Biochemist: What is the starting design, and how does it sit?

The target is structural protein P5 from Comamonadaceae: MLTLVPRGIRNHNPGNIVRSHIGWRGMADDQSADPHFVVFTEPYWGLRAMALLLRNYQAKHQLCTIDGIIRRWAESREGDACDYVREVADGLGISQHAFVCLDAVTLPQVMRTIVGRENGMQPYPDALITRAVSVF

The starting 74-residue minibinder is: DDSDFSELQIMLEILKAIASKKSSSRSRRDDMDSRFTRRLSRFAANASRYSSKSRKLLPKAIQLYNILKLSRNI

Predicted structure:
């Protein structure tokens, strides 16, 4: 199969962030490879964009639980958000209703779970994800 | 516990001061991040053990921490 690589991995957009009027740092000049999702030049930029969106939910919307954060993340996506919320909370080993801070330990784990669910695999080294969440 | 409430209140005031002044260098922000990361996460993980007042402060502290992490300039 010529397209065995998941769409988000091919796009360097492992969170499958939908194209919008937002100008993301690291977007490829040519977006024609995908008509719907953002295409980044390197995985670092796609991971960074995920981290920024997730932090923004806590910063701007005061979402302090996995339930709240992931329901907001999944708003633009098809499927049952309840399943998504449960999967992310299970990945952290906490209740979906427990308070959580997306800090340097928790945010990478949330992202790893999201990447796995979005793409069917999580191929990125821990060091890359850590670097993507620590630039700020 | 009164000591836990006081600690959260102090953390919140420090975070507010850093955010409002935009006075932190990248080095100072990294230092603040490492010292507060474990404490804030510990409070979040143990929220059920704290008073109602302490639990009400926690969302604001989490919010400010993320605002500081999103800041690009100082």
């Amino acid at each position: 199969m010529l397209t065995l690589v998941p769409r988000g991995i091919r796009n360097h957009n492992p969170g499958n962030i939908v194209r919008s009027h937002i100008g993301w740092r690291g977007m490829a000049d040519d977006q024609s490879a995908d008509p719907h999702f953002v295409v980044f030049t390197e995985p670092y930029w796609g991971l960074r964009a995920m981290a920024l969106l997730l932090r923004n939910y806590q910063a701007k919307h005061q979402l302090c639980t996995i339930d709240g954060i992931i329901r907001r993340w999944a708003e633009s996506r098809e499927g049952d958000a309840c399943d998504y919320v449960r999967e992310v909370a299970d990945g952290l080993g906490i209740s979906q209703h427990a308070f959580v801070c997306l800090d340097a330990v928790t945010l990478p784990q949330v992202m790893r779970t999201i990447v796995g669910r979005e793409n069917g695999m999580q191929p990125y080294p821990d060091a890359l994800i850590t670097r993507a969440v620590s630039v700020f | 516990d009164d000591s836990d409430f006081s600690e959260l209140q102090i953390m919140l005031e420090i975070l507010k001061a850093i955010a409002s002044k935009k006075s932190s260098s990248r080095s100072r922000r990294d230092d603040m991040d490492s010292r507060f990361t474990r404490r804030l996460s510990r409070f979040a993980a143990n929220a059920s053990r704290y008073s109602s007042k302490s639990r009400k402060l926690l969302p604001k502290a989490i919010q400010l921490y993320n605002i500081l992490k999103l800041s690009r300039n100082i």

Structural biologist: All structures and binding outcomes here are computed, not measured. The binder's helix 2 lies against the target's loop from Phe99 to Asp103. Helix 3 touches that loop too, along with the target's helical stretch from Leu52 to Ala59. Each step mutates the parent, meaning the best binder so far.

Biochemist: Helix 3's Lys69 rests against target Arg55. Does K69M tighten or loosen binding?

Structural biologist: It tightens it, by prediction, and is kept. Methionine still packs against Arg55, probably gaining by no longer holding two positive charges together.

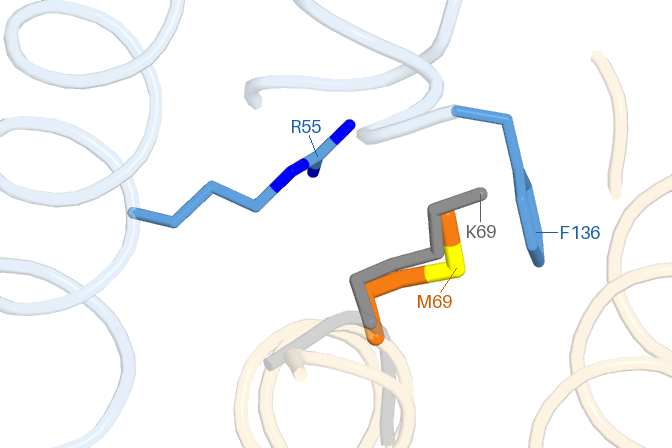
K69M near target Arg55 and Phe136, with the old side chain gray, the new one orange and target residues blue. Throughout, dashed lines are the polar contacts of just the one model drawn; only those that persist from model to model count as bonds in the text.

Biochemist: The binder's own Arg55, in helix 3, grazes target Phe99. How does R55L compare with the parent?

Structural biologist: It is predicted to bind about as well, so the parent stays. Leucine makes equally faint contact.

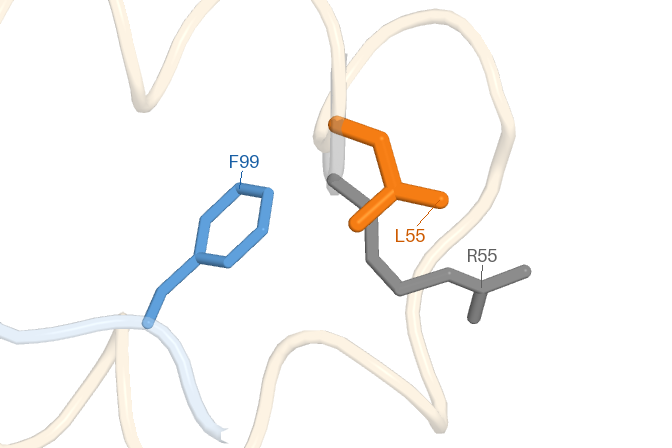
R55L beside target Phe99.

Biochemist: Helix 2's Ser41 hydrogen-bonds to target Asp103 and the Cys101 backbone, while helix 3's Pro59 packs against target Cys64 and Phe99. Is binding better after S41R with P59R?

Structural biologist: Better, the prediction says, and both carry forward. Arg41 forms a salt bridge with target Asp103 and packs against it and Val105. Arg59 keeps proline's partners. The charge pair could help, as could removing proline from a helix, but we can't divide the credit.

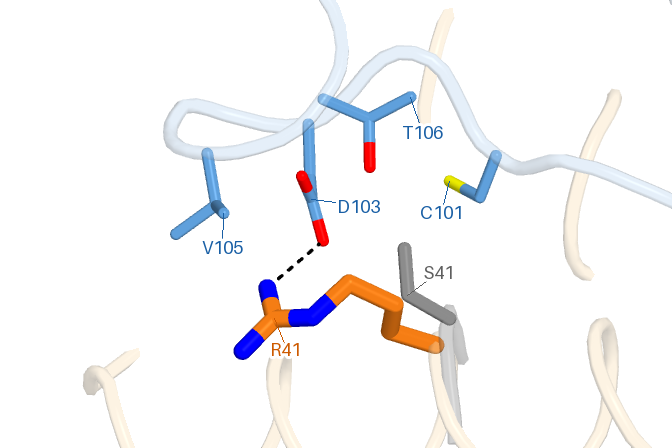
S41R with target Cys101, Asp103, Val105 and Thr106.

Biochemist: Binder Arg41 now holds that salt bridge, and helix 3's Arg72 brushes target Val135 and Phe136. Does R41Y with R72V hurt or help?

Structural biologist: It hurts predicted binding badly, leaving no reliable pose. Tyrosine cannot form the salt bridge, a plausible cause, though R72V may contribute.

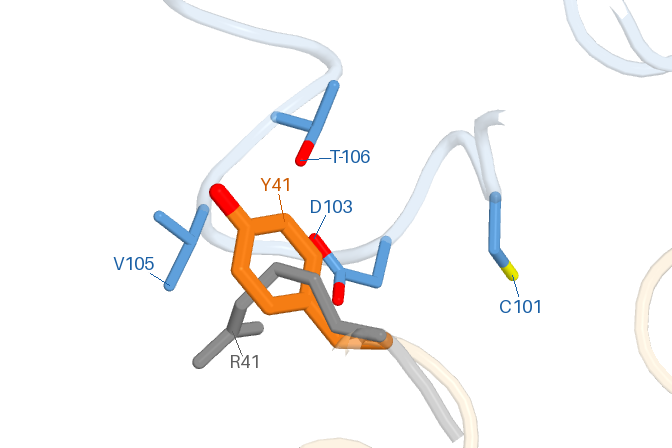
R41Y laid onto the parent's pose, near target Asp103 and Val105.

Biochemist: Helix 2's Arg29 just reaches target Val135 and Phe136. Would R29F make the complex more or less stable?

Structural biologist: Far less stable, as modelled, with the binder's placement uncertain. Such slight contacts don't explain that.

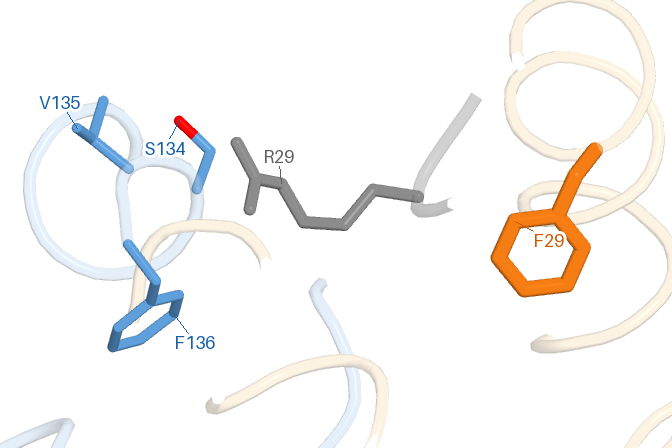
R29F overlaid on the parent's pose, near target Ser134, Val135 and Phe136.

Biochemist: Helix 3's Leu70 nestles against target Leu52, Arg55 and Asn56. Does L70F make the binder stickier?

Structural biologist: No, it is predicted to be much less sticky, with no dependable pose. A rigid ring may not fit where branched leucine does.

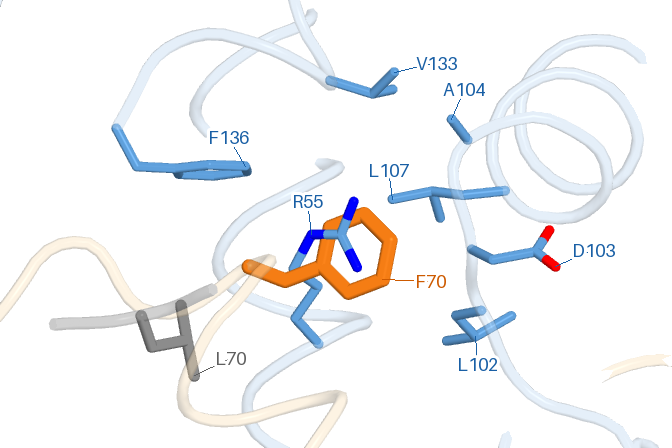
L70F laid onto the parent's pose, with target residues including Arg55, Leu102 and Phe136.

Biochemist: Helix 2's Leu40 packs against target Cys101. Is binding tightened or loosened with L40V?

Structural biologist: Seemingly neither, in the model, so leucine stays. Valine still reaches Cys101, and gains and losses of packing elsewhere may cancel.

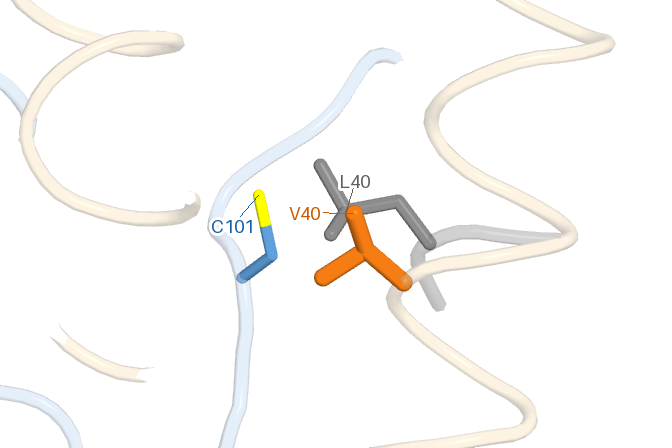
L40V against target Cys101.

Biochemist: Helix 2's Thr37 now only skims target Asp103, and the terminal Ile74 skims target Arg25 and Arg48. How does T37A with I74M bind?

Structural biologist: Much like the parent, by prediction, and neither is kept. Ala37 packs against Asp103, while Met74 finds no lasting partner. Binder Arg55 and Arg59 pick up target Phe99 and Gln62 respectively, without evident benefit.

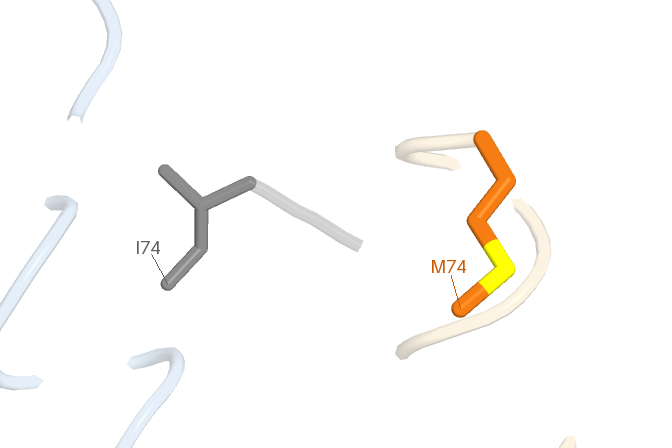
I74M with the old binder laid onto the new pose and no target residue close enough to draw.

Biochemist: Is binding better after T37G, at that same light contact with target Asp103?

Structural biologist: Yes, predicted binding improves, and this becomes the parent. Glycine hardly touches Asp103. The same Phe99 and Gln62 contacts appear as in the previous step, so they don't readily explain the gain.

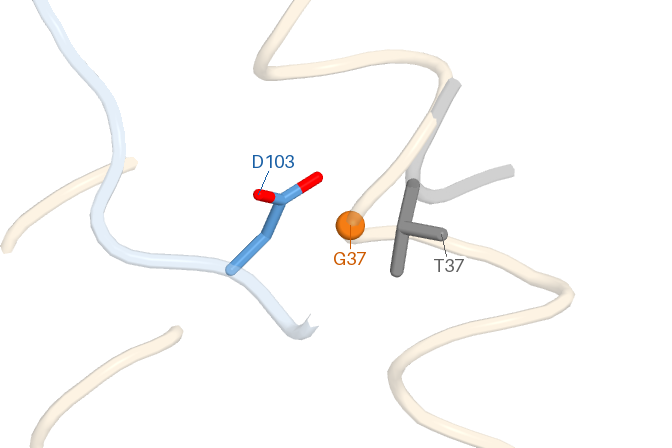
T37G beside target Asp103.

Biochemist: In helix 3, Ile62 packs against target Gln58, Cys64 and Cys101. Asn66 hydrogen-bonds to target Arg55 and Gln58 and also touches Ala59. Does I62Y with N66H help or hurt?

Structural biologist: It hurts greatly in the prediction, and no trustworthy pose emerges. Two rings could crowd this central patch and disrupt its hydrogen bonds, though either might be responsible.

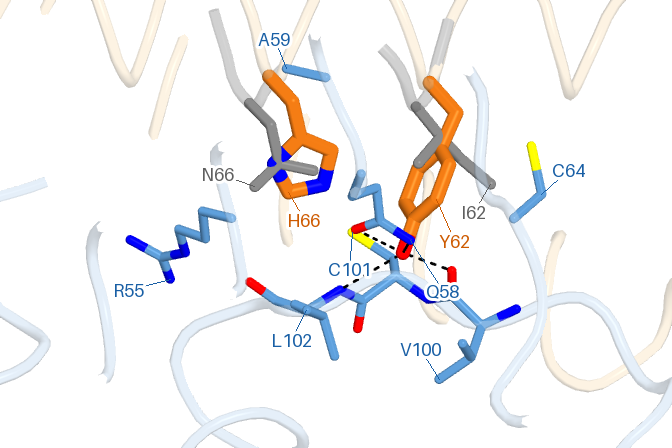
I62Y and N66H among target Arg55, Gln58, Ala59, Cys64 and Cys101.

Biochemist: Binder Ile74 has no consistent partner in this parent. Would I74N leave the complex more or less stable?

Structural biologist: Much less stable, as computed. Asparagine has no partner either, but binder Asn66 loses its hydrogen bond to target Arg55. Why a terminal mutation would do that is unclear.

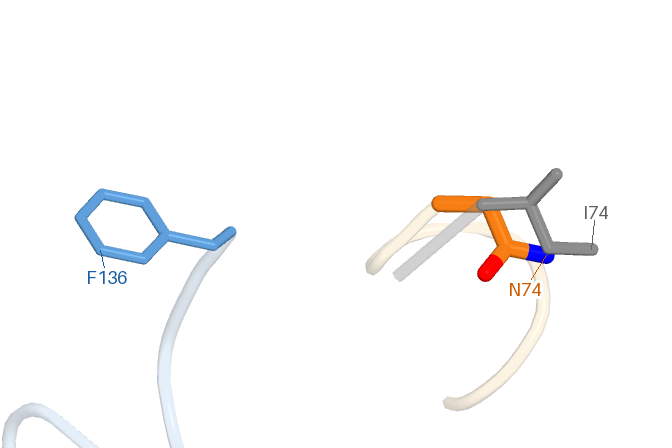
I74N near target Phe136.

Biochemist: Back to binder Leu70, against target Leu52, Arg55 and Asn56. Is L70W stickier?

Structural biologist: No, less sticky, by prediction. Tryptophan trades those partners for target Lys60. The binder's tail shifts, with Ser71 hydrogen-bonding to target Arg48 and Ile74 meeting Trp24 and Arg25, while Asn73 leaves target Leu52. As with phenylalanine, the ring seems too bulky for leucine's place.

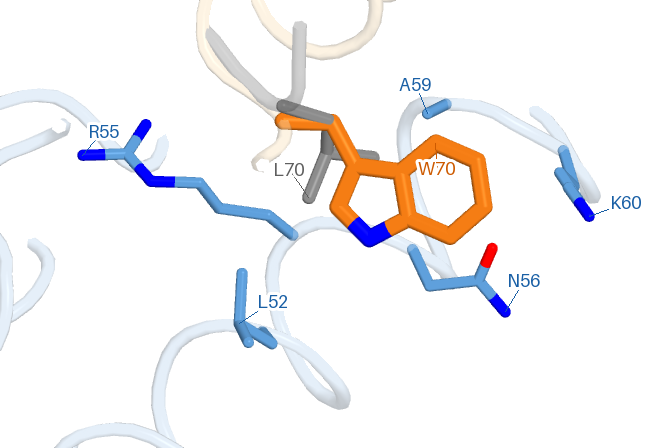
L70W with target Leu52, Arg55, Asn56, Ala59 and Lys60.

Biochemist: In helix 2, Asp33 packs against target Ala104, and Leu40 against Cys101. Does D33E with L40A tighten or loosen binding?

Structural biologist: It loosens it, going by the model. Glu33 leaves Ala104 and only grazes target Phe136. Ala40 still meets Cys101, but binder Ala44 loses target Val100, and binder Arg59 loses Gln62. Thinner packing may be the cause, through either mutation.

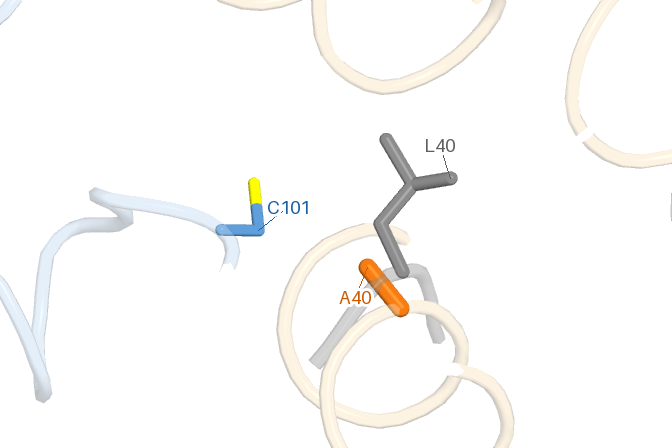
L40A against target Cys101.

Biochemist: How does D33Q alone, at that contact with target Ala104, compare with the parent?

Structural biologist: It is predicted to bind far more weakly, with no convincing pose. Both replacements are longer than aspartate, so a short side chain may fit best, although lost charge could also matter here.

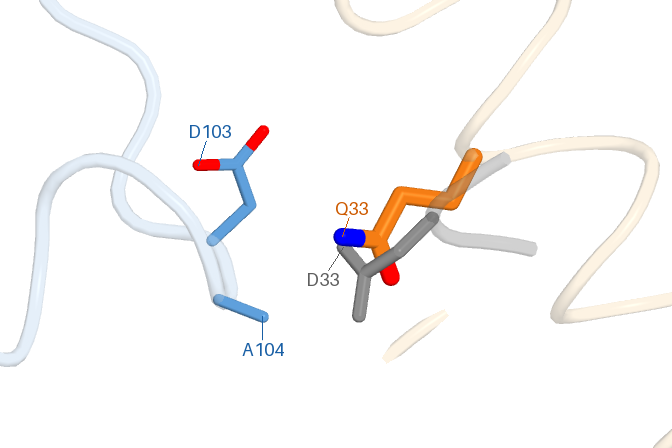
D33Q near target Asp103 and Ala104.

Biochemist: In helix 2, Arg29 now lacks a regular partner, and Arg38 brushes target Asp103. Is binding better after R29F with R38A?

Structural biologist: Better, as predicted, and both are kept. Phe29 has no regular partner either, and Ala38 just brushes Asp103, so contacts offer no explanation. R29F alone did badly on an earlier parent, but R38A is untested alone, so neither can be credited.

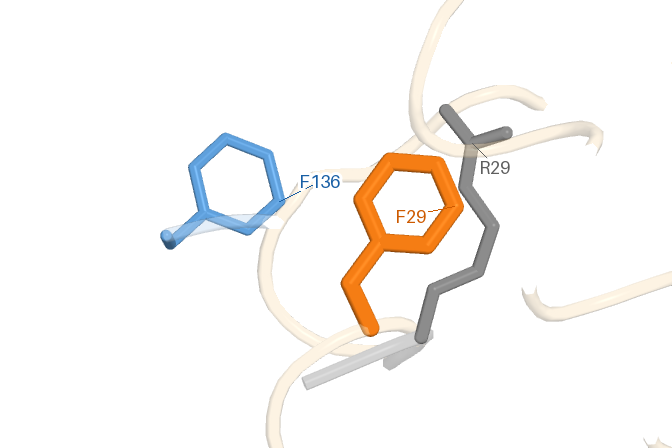
R29F near target Phe136.

Biochemist: Binder Arg72 now packs against target Val135, while Ile74 remains free. Does R72N with I74N hurt or help?

Structural biologist: It hurts severely in the model, and the pose becomes unreliable. Asparagine may be too short to reach Val135, but the two effects aren't separated.

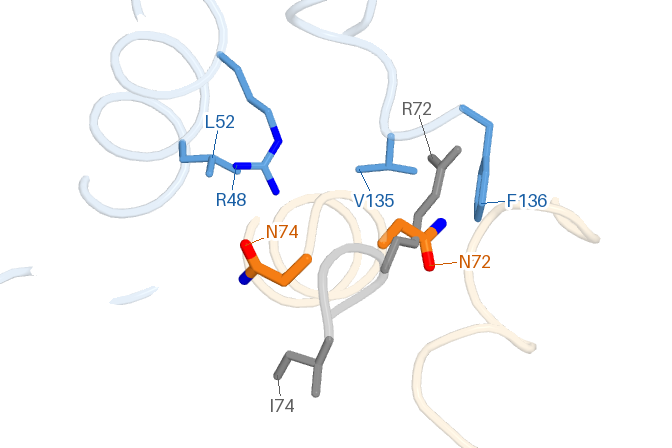
R72N and I74N laid onto the parent's pose, near target Arg48, Leu52, Val135 and Phe136.

Biochemist: Binder Met69 lies against target Arg55. Would M69L make the complex more or less stable?

Structural biologist: About equally stable, by prediction, so methionine stays. Leucine keeps the contact, and binder Arg72 gains one with target Phe136. Either uncharged, hydrophobic side chain seems to serve.

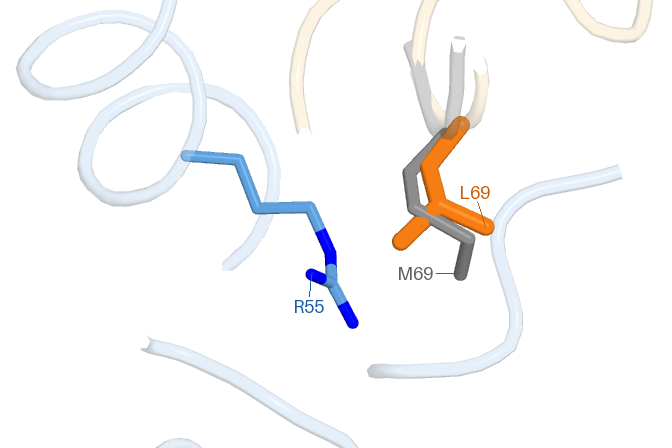
M69L against target Arg55.

Biochemist: Binder Arg41 pairs with target Asp103 and touches Val105. Does R41E make the binder stickier?

Structural biologist: No, predicted binding is far weaker, without a credible pose. Glutamate would face another negative charge, which supports a role for the salt bridge.

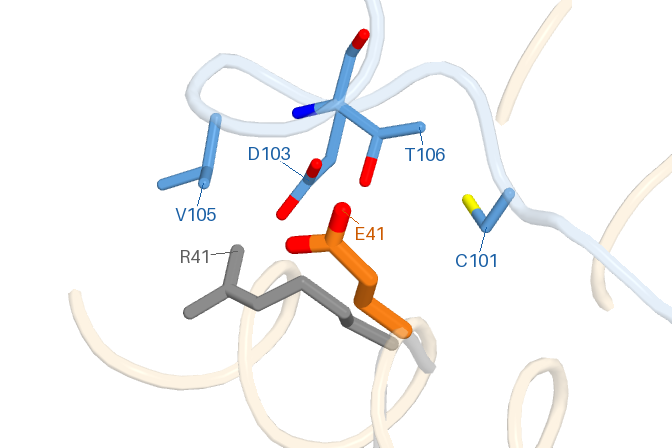
R41E overlaid on the parent's pose, near target Asp103 and Val105.

Biochemist: Binder Ile74 still has no steady partner. Does I74N tighten or loosen binding on this parent?

Structural biologist: Apparently neither, as computed, and isoleucine stays. Asparagine finds no partner either. Its earlier large penalty may depend on the surrounding sequence or reflect uncertainty in the prediction.

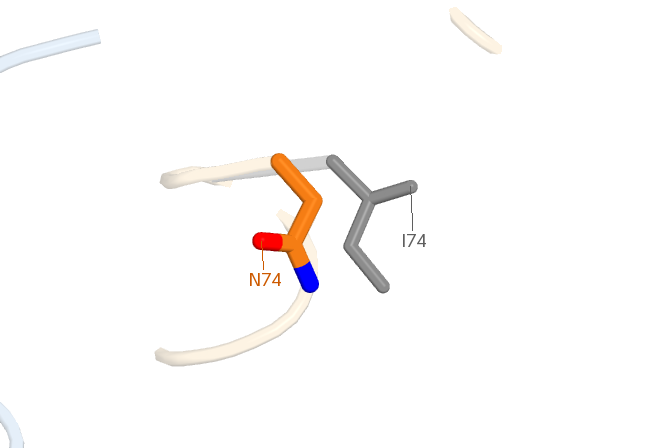
I74N, with no target residue near enough to draw.

Biochemist: Which design comes out best?

Structural biologist: The one carrying R29F, T37G, R38A, S41R, P59R and K69M. It is predicted to bind far better than the start, with a confidently modelled interface.

Its sequence is: DDSDFSELQIMLEILKAIASKKSSSRSRFDDMDSRFGARLRRFAANASRYSSKSRKLLRKAIQLYNILMLSRNI

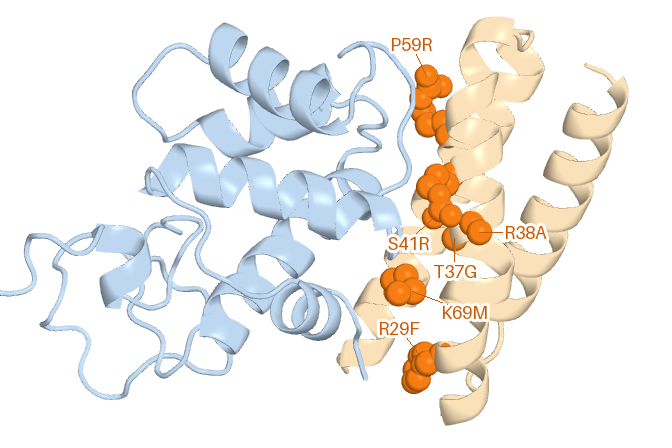
The final complex, with the target pale blue, the binder pale orange and side chains that differ from the start as orange spheres.

Biochemist: So what does this target want from a binder?

Structural biologist: On helix 2, the predictions favor arginine at 41 facing target Asp103, leucine or valine at 40 against Cys101, and short aspartate at 33 beside Ala104. Binder Ala44, Ala47 and Leu58 cover target Phe99, though they are never varied.

On helix 3, they favor methionine or leucine at 69 against target Arg55, and leucine at 70 against Leu52. They also support keeping binder Ile62 for central packing, Asn66 for hydrogen bonds, Arg59 against target Cys64 and Arg72 against Val135, although those positions change only in pairs. Gly37 and the Phe29 and Ala38 combination help for reasons the contacts don't reveal.

They disfavor like charges facing target Arg55 or Asp103, aromatic rings at binder position 70, longer side chains at 33, and rings at 62 and 66 together.